A tryptophan, the only one in this NUDIX hydrolase, sits on a helix at the target's binding site, a surface of helices and loops that mixes oily and charged side chains. The binder is a nanobody of 116 residues, with three recognition loops called CDR1, CDR2 and CDR3.

Target sequence: MHPPQPLMILVAGPYRSGTGDDPALIAANVRAMNDMAVRLFRAGHLPVLGEWFALPLIEHAGSRQIGDEIFNEIFHPVARRLVARCDACLRIGGPSKGADEMVELSRSMGKQVFFSFDEVPGCA

Starting nanobody: QLQLVESGGGLVQAGGSMRLSCAASGSTIFSLDGWHRQAPGKQRELVAAILLGYTSYDDSVKGRFTISRDNTKNTVYLQMNSLKVEDTAVYYCAREDLLPPTRTYWGQGTQVTVSS

Co-folded model of the target and the binder:
Amino acid sequence: MHPPQPLMILVAGPYRSGTGDDPALIAANVRAMNDMAVRLFRAGHLPVLGEWFALPLIEHAGSRQIGDEIFNEIFHPVARRLVARCDACLRIGGPSKGADEMVELSRSMGKQVFFSFDEVPGCA
Amino acid sequence: QLQLVESGGGLVQAGGSMRLSCAASGSTIFSLDGWHRQAPGKQRELVAAILLGYTSYDDSVKGRFTISRDNTKNTVYLQMNSLKVEDTAVYYCAREDLLPPTRTYWGQGTQVTVSS
Repeated sequence: MHPPQPLMILVAGPYRSGTGDDPALIAANVRAMNDMAVRLFRAGHLPVLGEWFALPLIEHAGSRQIGDEIFNEIFHPVARRLVARCDACLRIGGPSKGADEMVELSRSMGKQVFFSFDEVPGCA
Repeated sequence: QLQLVESGGGLVQAGGSMRLSCAASGSTIFSLDGWHRQAPGKQRELVAAILLGYTSYDDSVKGRFTISRDNTKNTVYLQMNSLKVEDTAVYYCAREDLLPPTRTYWGQGTQVTVSS
């Protein structure tokens, strides 16, 4: 029996969705995605979040708030480029149009899609 | 290394106003910033929070307190109006980075005393 190969897995979940723009709830969504990334790493995979790449670029480019012109220029395109480089997408959390778009994009590119950590094969 | 430096506390009469400031030595646009307070014999409680212009408040301070952030100065403010004796506490600013490595930083605390 061959062990599953390591995957590069995009974690997709809500950011502002479901929060009523409450700062603490937005932060909780981000913590949940970061926590899942640690779980994926310990399972032998390489986790990525779009935010890890997009937010530093957005800040350096001079964005002043979520949804401004600079934010919108960078945020979604970075995530789309990452999907192309990942082997799979793990969708977590509650309702989110943005996360569902990442799932649909992943499917359109022939990538694996997981909807829970339990679906992700362990890698030894 | 991020440092948070609080200022603006002190003694004020009930009904008065006071502004607390929390200057951060580092910059990030994606942090949860907040003010907490701890009255004698009580647990520390979140008073107000801000993330990129989105704000929330504890019910006891809604309409009286305003949290804001000046990204140019990397400073978070708490404007406290219509102060009550029960607002007396040590006020702490806090910042949680939302990008790894995620860490929570706390200021040293500043005393706010509201006299009747």

Numbering runs sequentially along each chain, not by an antibody scheme. Every structure and every effect on binding here comes from computation, not experiment.

## Trial 1: L52D

Before L52D goes on an order sheet, should we expect it to hurt binding? Prediction: no, it helps.

In CDR2, leucine rests against target I66. Aspartate keeps that contact and also meets target Y15, forming a hydrogen bond. A carboxylate is a natural partner for a tyrosine hydroxyl, which may explain the gain. L52D is carried forward.

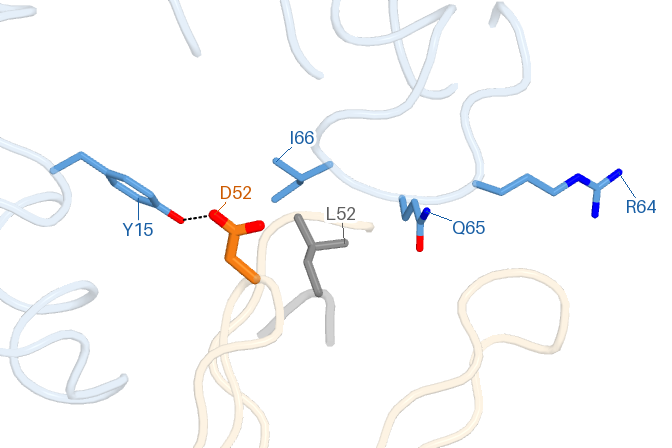
L52D beside target Y15, R64, Q65 and I66, with the old side chain gray, the new one orange and target residues blue. Only one of the repeated predictions is pictured each time, with dashes for its possible hydrogen bonds; a bond that most other predictions lack is treated as absent in the text.

## Trial 2: T28A

Is T28A better, worse or a tie? Prediction: a tie.

This CDR1 threonine makes a backbone hydrogen bond with target E59, whereas alanine only grazes it. That bond seems to add little here. The best design so far keeps threonine.

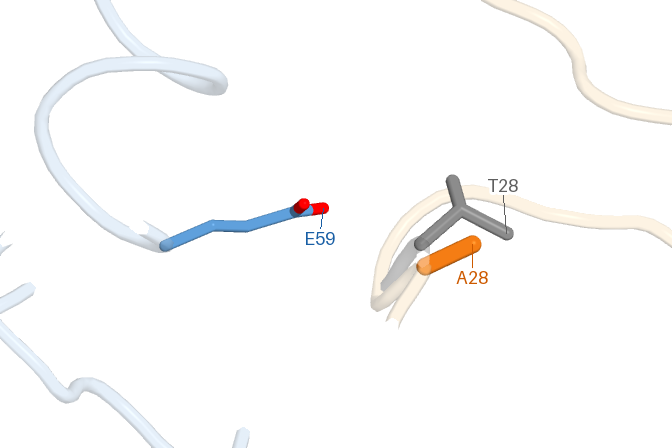
T28A beside target E59.

## Trial 3: I29V/D52S

Does I29V/D52S improve binding, or is it a liability? Prediction: it is a liability.

Valine in CDR1 trades isoleucine's glancing contacts for a backbone hydrogen bond to target E59. Serine stays against target I66 but lets go of Y15. Losing the tyrosine is a plausible cause, though the two substitutions cannot be judged separately. Neither is kept.

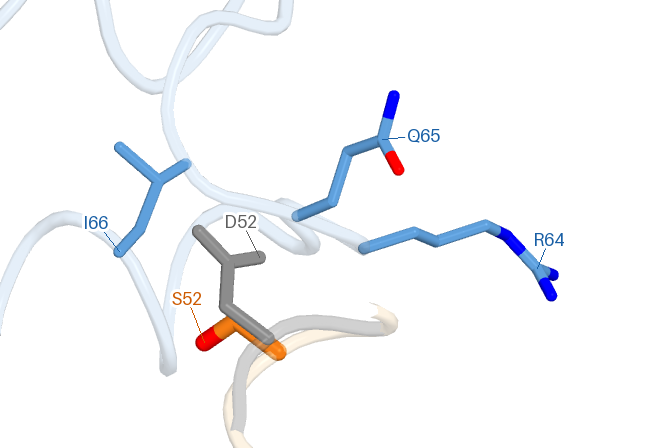
D52S near target R64, Q65 and I66, with the old binder laid onto the new pose.

## Trial 4: F30R/S56F

Would F30R/S56F disrupt binding? Prediction: yes, binding weakens.

The binder's F30, in CDR1, lies against target Y15, V30 and L55, and arginine retains only L55. Position 56 in CDR2 touches target P23 either way. A charge probably suits the largely nonpolar patch around position 30 poorly, although S56F may contribute. The pair is dropped.

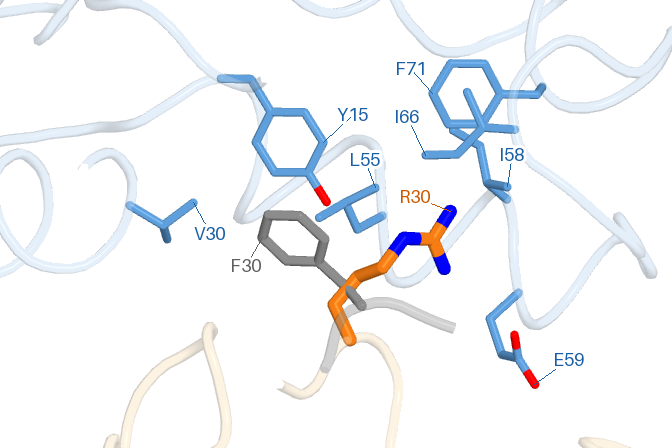
F30R among target residues including Y15, V30 and L55.

## Trial 5: S27D/D52N

If the best design so far acquires S27D/D52N, which way does binding move? Prediction: most likely downward.

In CDR1, a serine that skims target E59 becomes an aspartate, bringing two negative charges together. Asparagine at 52 still hydrogen-bonds to target Y15 but sits less closely against it. Repulsion, the loss of the carboxylate at 52, or both could be responsible. Neither substitution stays.

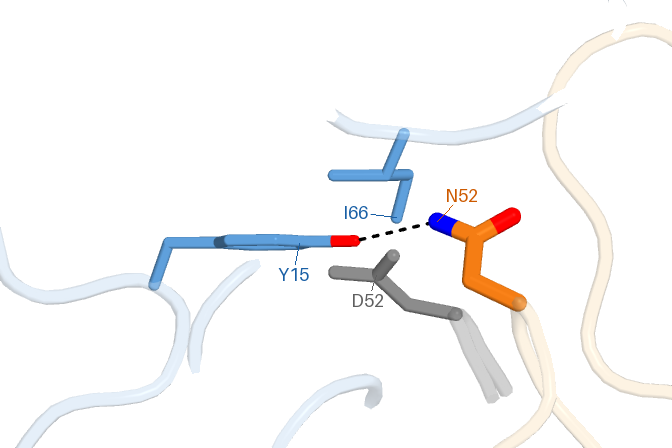
D52N beside target Y15 and I66.

## Trial 6: T28Y/L51Y

Does T28Y/L51Y enhance binding? Prediction: no, it greatly reduces it.

Tyrosine at 28 keeps the backbone bond to target E59 and leans on that residue. In CDR2, L51 covers target P23, I26 and A27; tyrosine gives up A27 and hydrogen-bonds to target Y15. Meanwhile, the binder's F30 shifts from target Y15 and V30 to I58 and F71. The larger ring at 51 may be crowding it out, at a cost that a new hydrogen bond cannot repay. The pair is discarded.

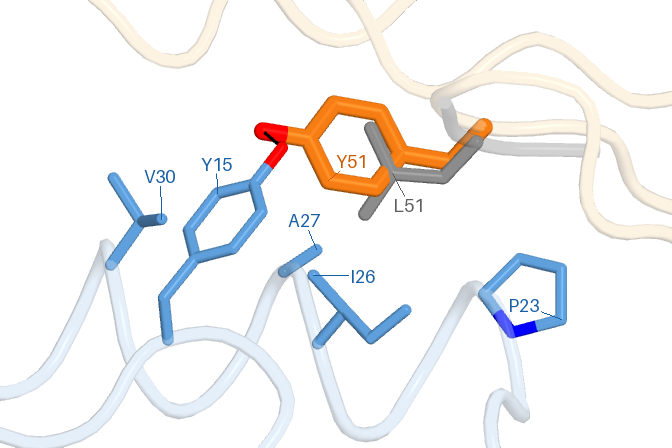
L51Y with target Y15, P23, I26, A27 and V30.

## Trial 7: F30G

Before ordering F30G, would you expect it to hurt binding? Prediction: yes, binding suffers.

Glycine has no side chain to replace the ring's contacts with target Y15, V30 and L55. The binder's L98 picks up target V30, apparently without making up the loss. This single substitution suggests that filling the patch matters, and phenylalanine stays.

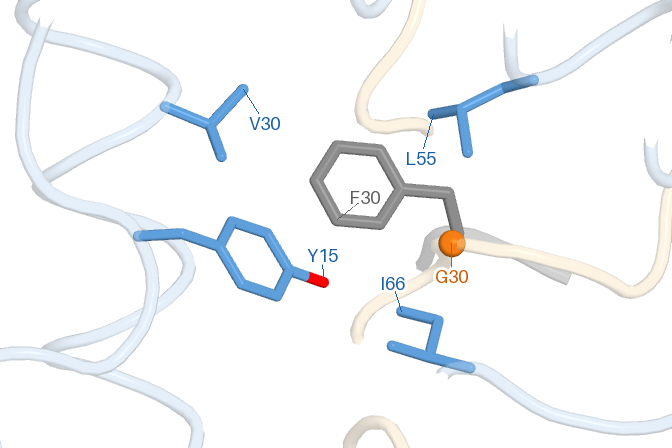
F30G with target Y15, V30, L55 and I66.

## Trial 8: L32V/A49V

Which tag fits L32V/A49V: better, worse or tie? Prediction: worse.

In CDR1, L32 spans target P23 and A27, while the shorter valine reaches only P23. Valine at 49 in CDR2 presses closer to that proline than alanine does. The binder's L51 also loses target A27, and its F30 loses target Y15 and V30. Poorer coverage of this helix may outweigh the contacts gained elsewhere. Both substitutions are set aside.

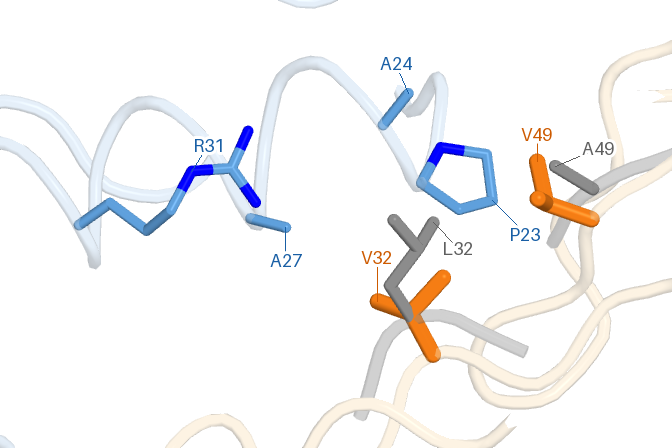
L32V/A49V facing target P23, A24, A27 and R31.

## Trial 9: L51M

Is L51M an improvement or a liability? Prediction: neither, it is neutral.

Methionine preserves leucine's contacts with target P23, I26 and A27, and adds Y15. A flexible nonpolar chain of similar size seems to fit, but the extra contact brings no clear predicted benefit. Leucine remains.

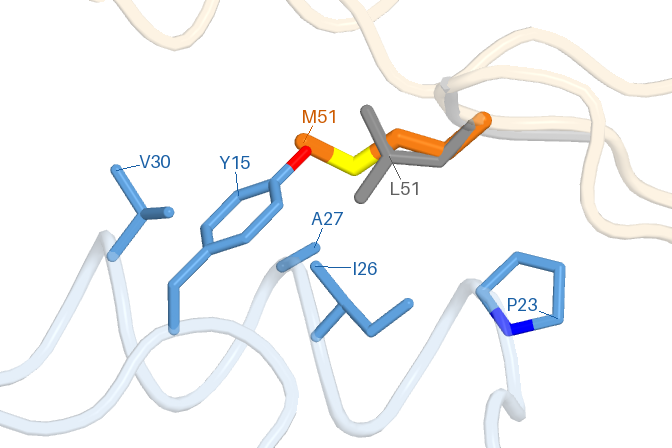
L51M with target Y15, P23, I26, A27 and V30.

## Trial 10: I29F/L51G

Would I29F/L51G disturb binding? Prediction: yes, severely.

Beforehand, I29 brushes target I58, E59 and I66, and L51 sits on target P23, I26 and A27. The variant cannot be placed reliably on the target, so its contacts offer no explanation. Stripping away the leucine side chain is a reasonable suspect, but this pair cannot establish that. It is not kept.

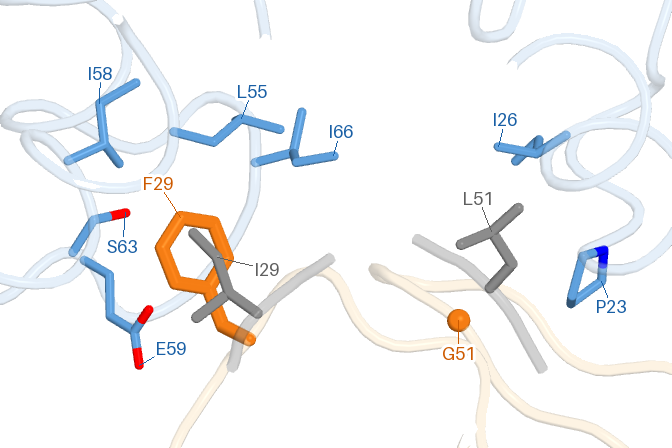
I29F/L51G with target residues including P23, I26, I58 and I66.

## Trial 11: S27A/Y54F

Suppose the best design so far takes on S27A/Y54F: where does binding go? Prediction: probably nowhere.

Position 27 remains at the fringe of target E59. In CDR2, removing the hydroxyl of Y54 removes a hydrogen bond to target R16, yet the ring still lies against target R16, D21 and I26. The ring therefore seems to matter more than the bond. The best design so far is unchanged.

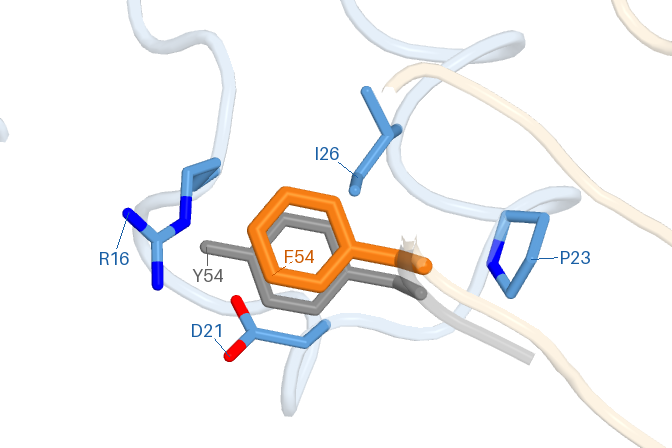
Y54F beside target R16, D21, P23 and I26.

## Trial 12: T28I/I29F

Does T28I/I29F strengthen binding? Prediction: yes, it does.

Position 28 loses its backbone bond to target E59. At 29, however, light contacts give way to a ring nestled against target L55, I58 and E59 on a helix and S63, Q65 and I66 in the following loop. Filling this space is the likeliest source of the gain, although neither substitution is tested alone. Both are carried forward, and the result points more strongly to L51G as the trouble in trial 10.

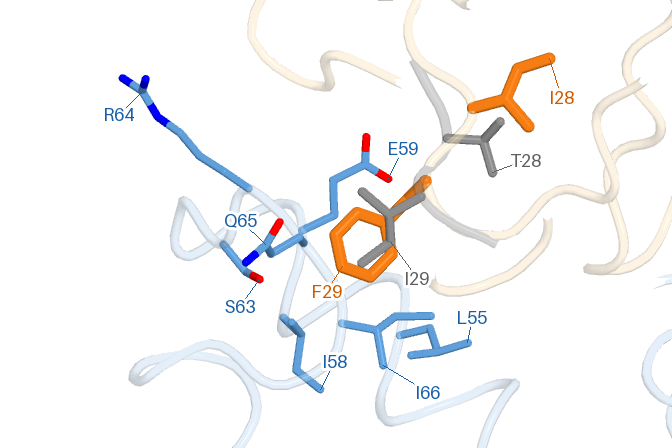
T28I/I29F with target L55, I58, E59 and S63 through I66.

## Trial 13: T102A

If you were about to order T102A, would you expect it to harm binding? Prediction: yes, binding weakens.

This CDR3 threonine only grazes target N34, and alanine makes no lasting contact. So small a change does not readily explain the result; an effect on loop shape is possible. Threonine is retained.

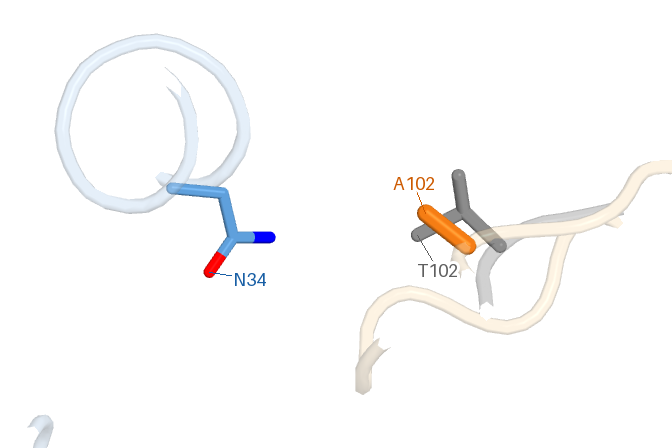
T102A near target N34.

## Trial 14: F30L/R103G

Would you call F30L/R103G better, worse or a tie? Prediction: better.

Leucine keeps target Y15, V30 and L55, exchanging I66 for E51. The binder's I28 now meets target E59 and R64, with a backbone bond to E59. Position 103 in CDR3 has no stable target contact before or after. A smaller, still hydrophobic residue at 30 may let CDR1 settle more closely, though R103G could act indirectly. Both join the best design so far.

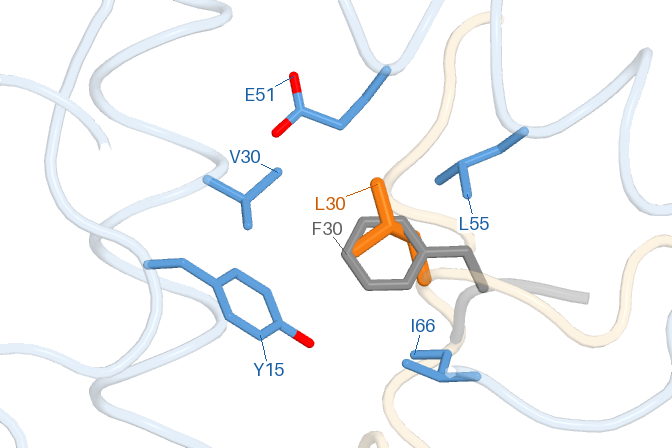
F30L among target Y15, V30, E51, L55 and I66.

## Trial 15: I28T/D52S

Does I28T/D52S help binding, or count against it? Prediction: it counts against it.

Threonine holds the backbone bond to target E59 but lacks isoleucine's packing against E59 and R64. Serine hydrogen-bonds to target Y15 while losing I66. Both hydrogen bonds survive, so reduced packing or the missing carboxylate may be the cost. The pair is dropped.

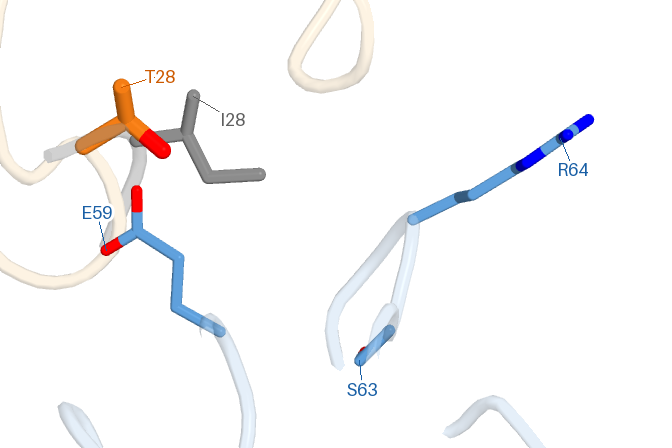
I28T beside target E59, S63 and R64.

## Trial 16: L51V/Y54E

Would L51V/Y54E disrupt binding? Prediction: yes, binding is impaired.

Valine keeps target P23 and I26 but falls short of Y15 and A27. Glutamate replaces tyrosine's hydrogen bond to target R16 with a salt bridge, yet also lies near the negative target D21. Repulsion and thinner packing plausibly outweigh the attraction. Neither substitution is adopted.

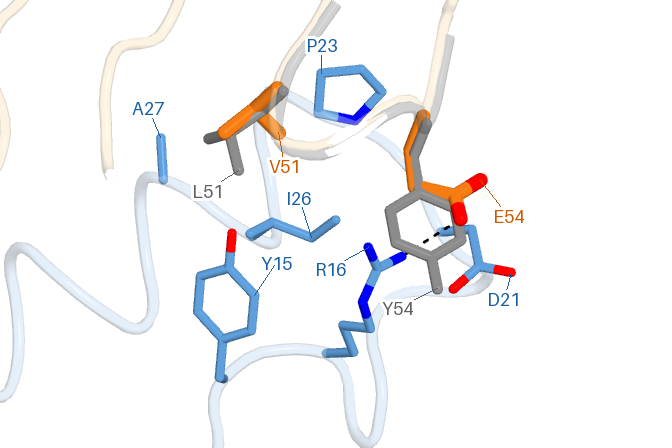
L51V/Y54E with target Y15, R16, D21, P23, I26 and A27.

## Trial 17: D52S/L99F

With D52S/L99F added to the best design so far, which way would binding move? Prediction: sharply downward.

In CDR3, phenylalanine keeps leucine's contacts with target W52 and P56 and adds L55. Serine hydrogen-bonds to the backbone of target I66 instead of to Y15. The binder's L51 also loses target Y15, its L30 loses target E51, and its framework N71 loses a bond to the backbone of target R64. These scattered losses suggest a shifted fit, which either substitution could cause. Neither is kept.

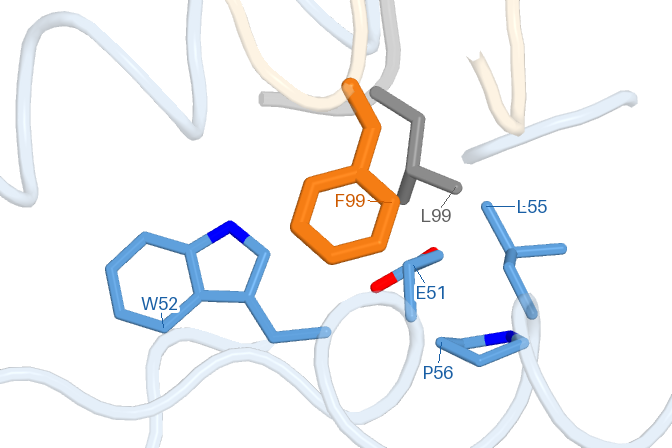
L99F facing target E51, W52, L55 and P56.

## What the target wants

The best design overall comes from trial 14 and carries T28I/I29F/F30L/L52D/R103G. It is predicted to bind far better than the starting nanobody, with a confidently modelled interface.

Final sequence: QLQLVESGGGLVQAGGSMRLSCAASGSIFLSLDGWHRQAPGKQRELVAAILDGYTSYDDSVKGRFTISRDNTKNTVYLQMNSLKVEDTAVYYCAREDLLPPTGTYWGQGTQVTVSS

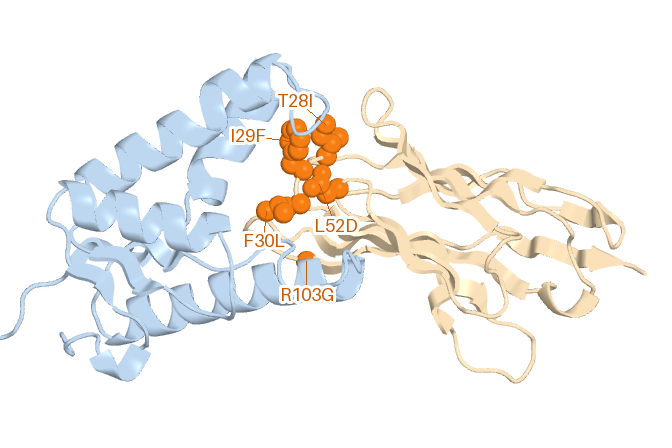
The final complex, with the target pale blue, the binder pale orange and side chains that differ from the start as orange spheres.

The predictions favor a hydrophobic CDR1: isoleucine at 28 against target E59 and R64, phenylalanine at 29 between helix and loop, and leucine at 30 against target Y15, V30 and L55. These arrive in paired substitutions, so their individual shares are uncertain. Leucines at binder positions 32 and 51 cover target P23 and A27, and methionine serves about equally well at 51.

In CDR2, they also favor aspartate at 52, bonded to target Y15, and an aromatic ring at 54 against target R16, D21 and I26. CDR3 completes the modelled interface, with L99 and P100 on target W52 and E96 paired with target R31, though no trial isolates their value. The binder's T102 is worth keeping despite its faint contact.

The predictions argue against glycine at binder position 30. With the caution due to paired substitutions, they also disfavor arginine there, shorter side chains at 32 or 51, tyrosine at 51, serine or asparagine at 52, and acidic residues close to target E59 or D21. On this surface, an added hydrogen bond or salt bridge appears to be a poor trade for well-fitted nonpolar packing.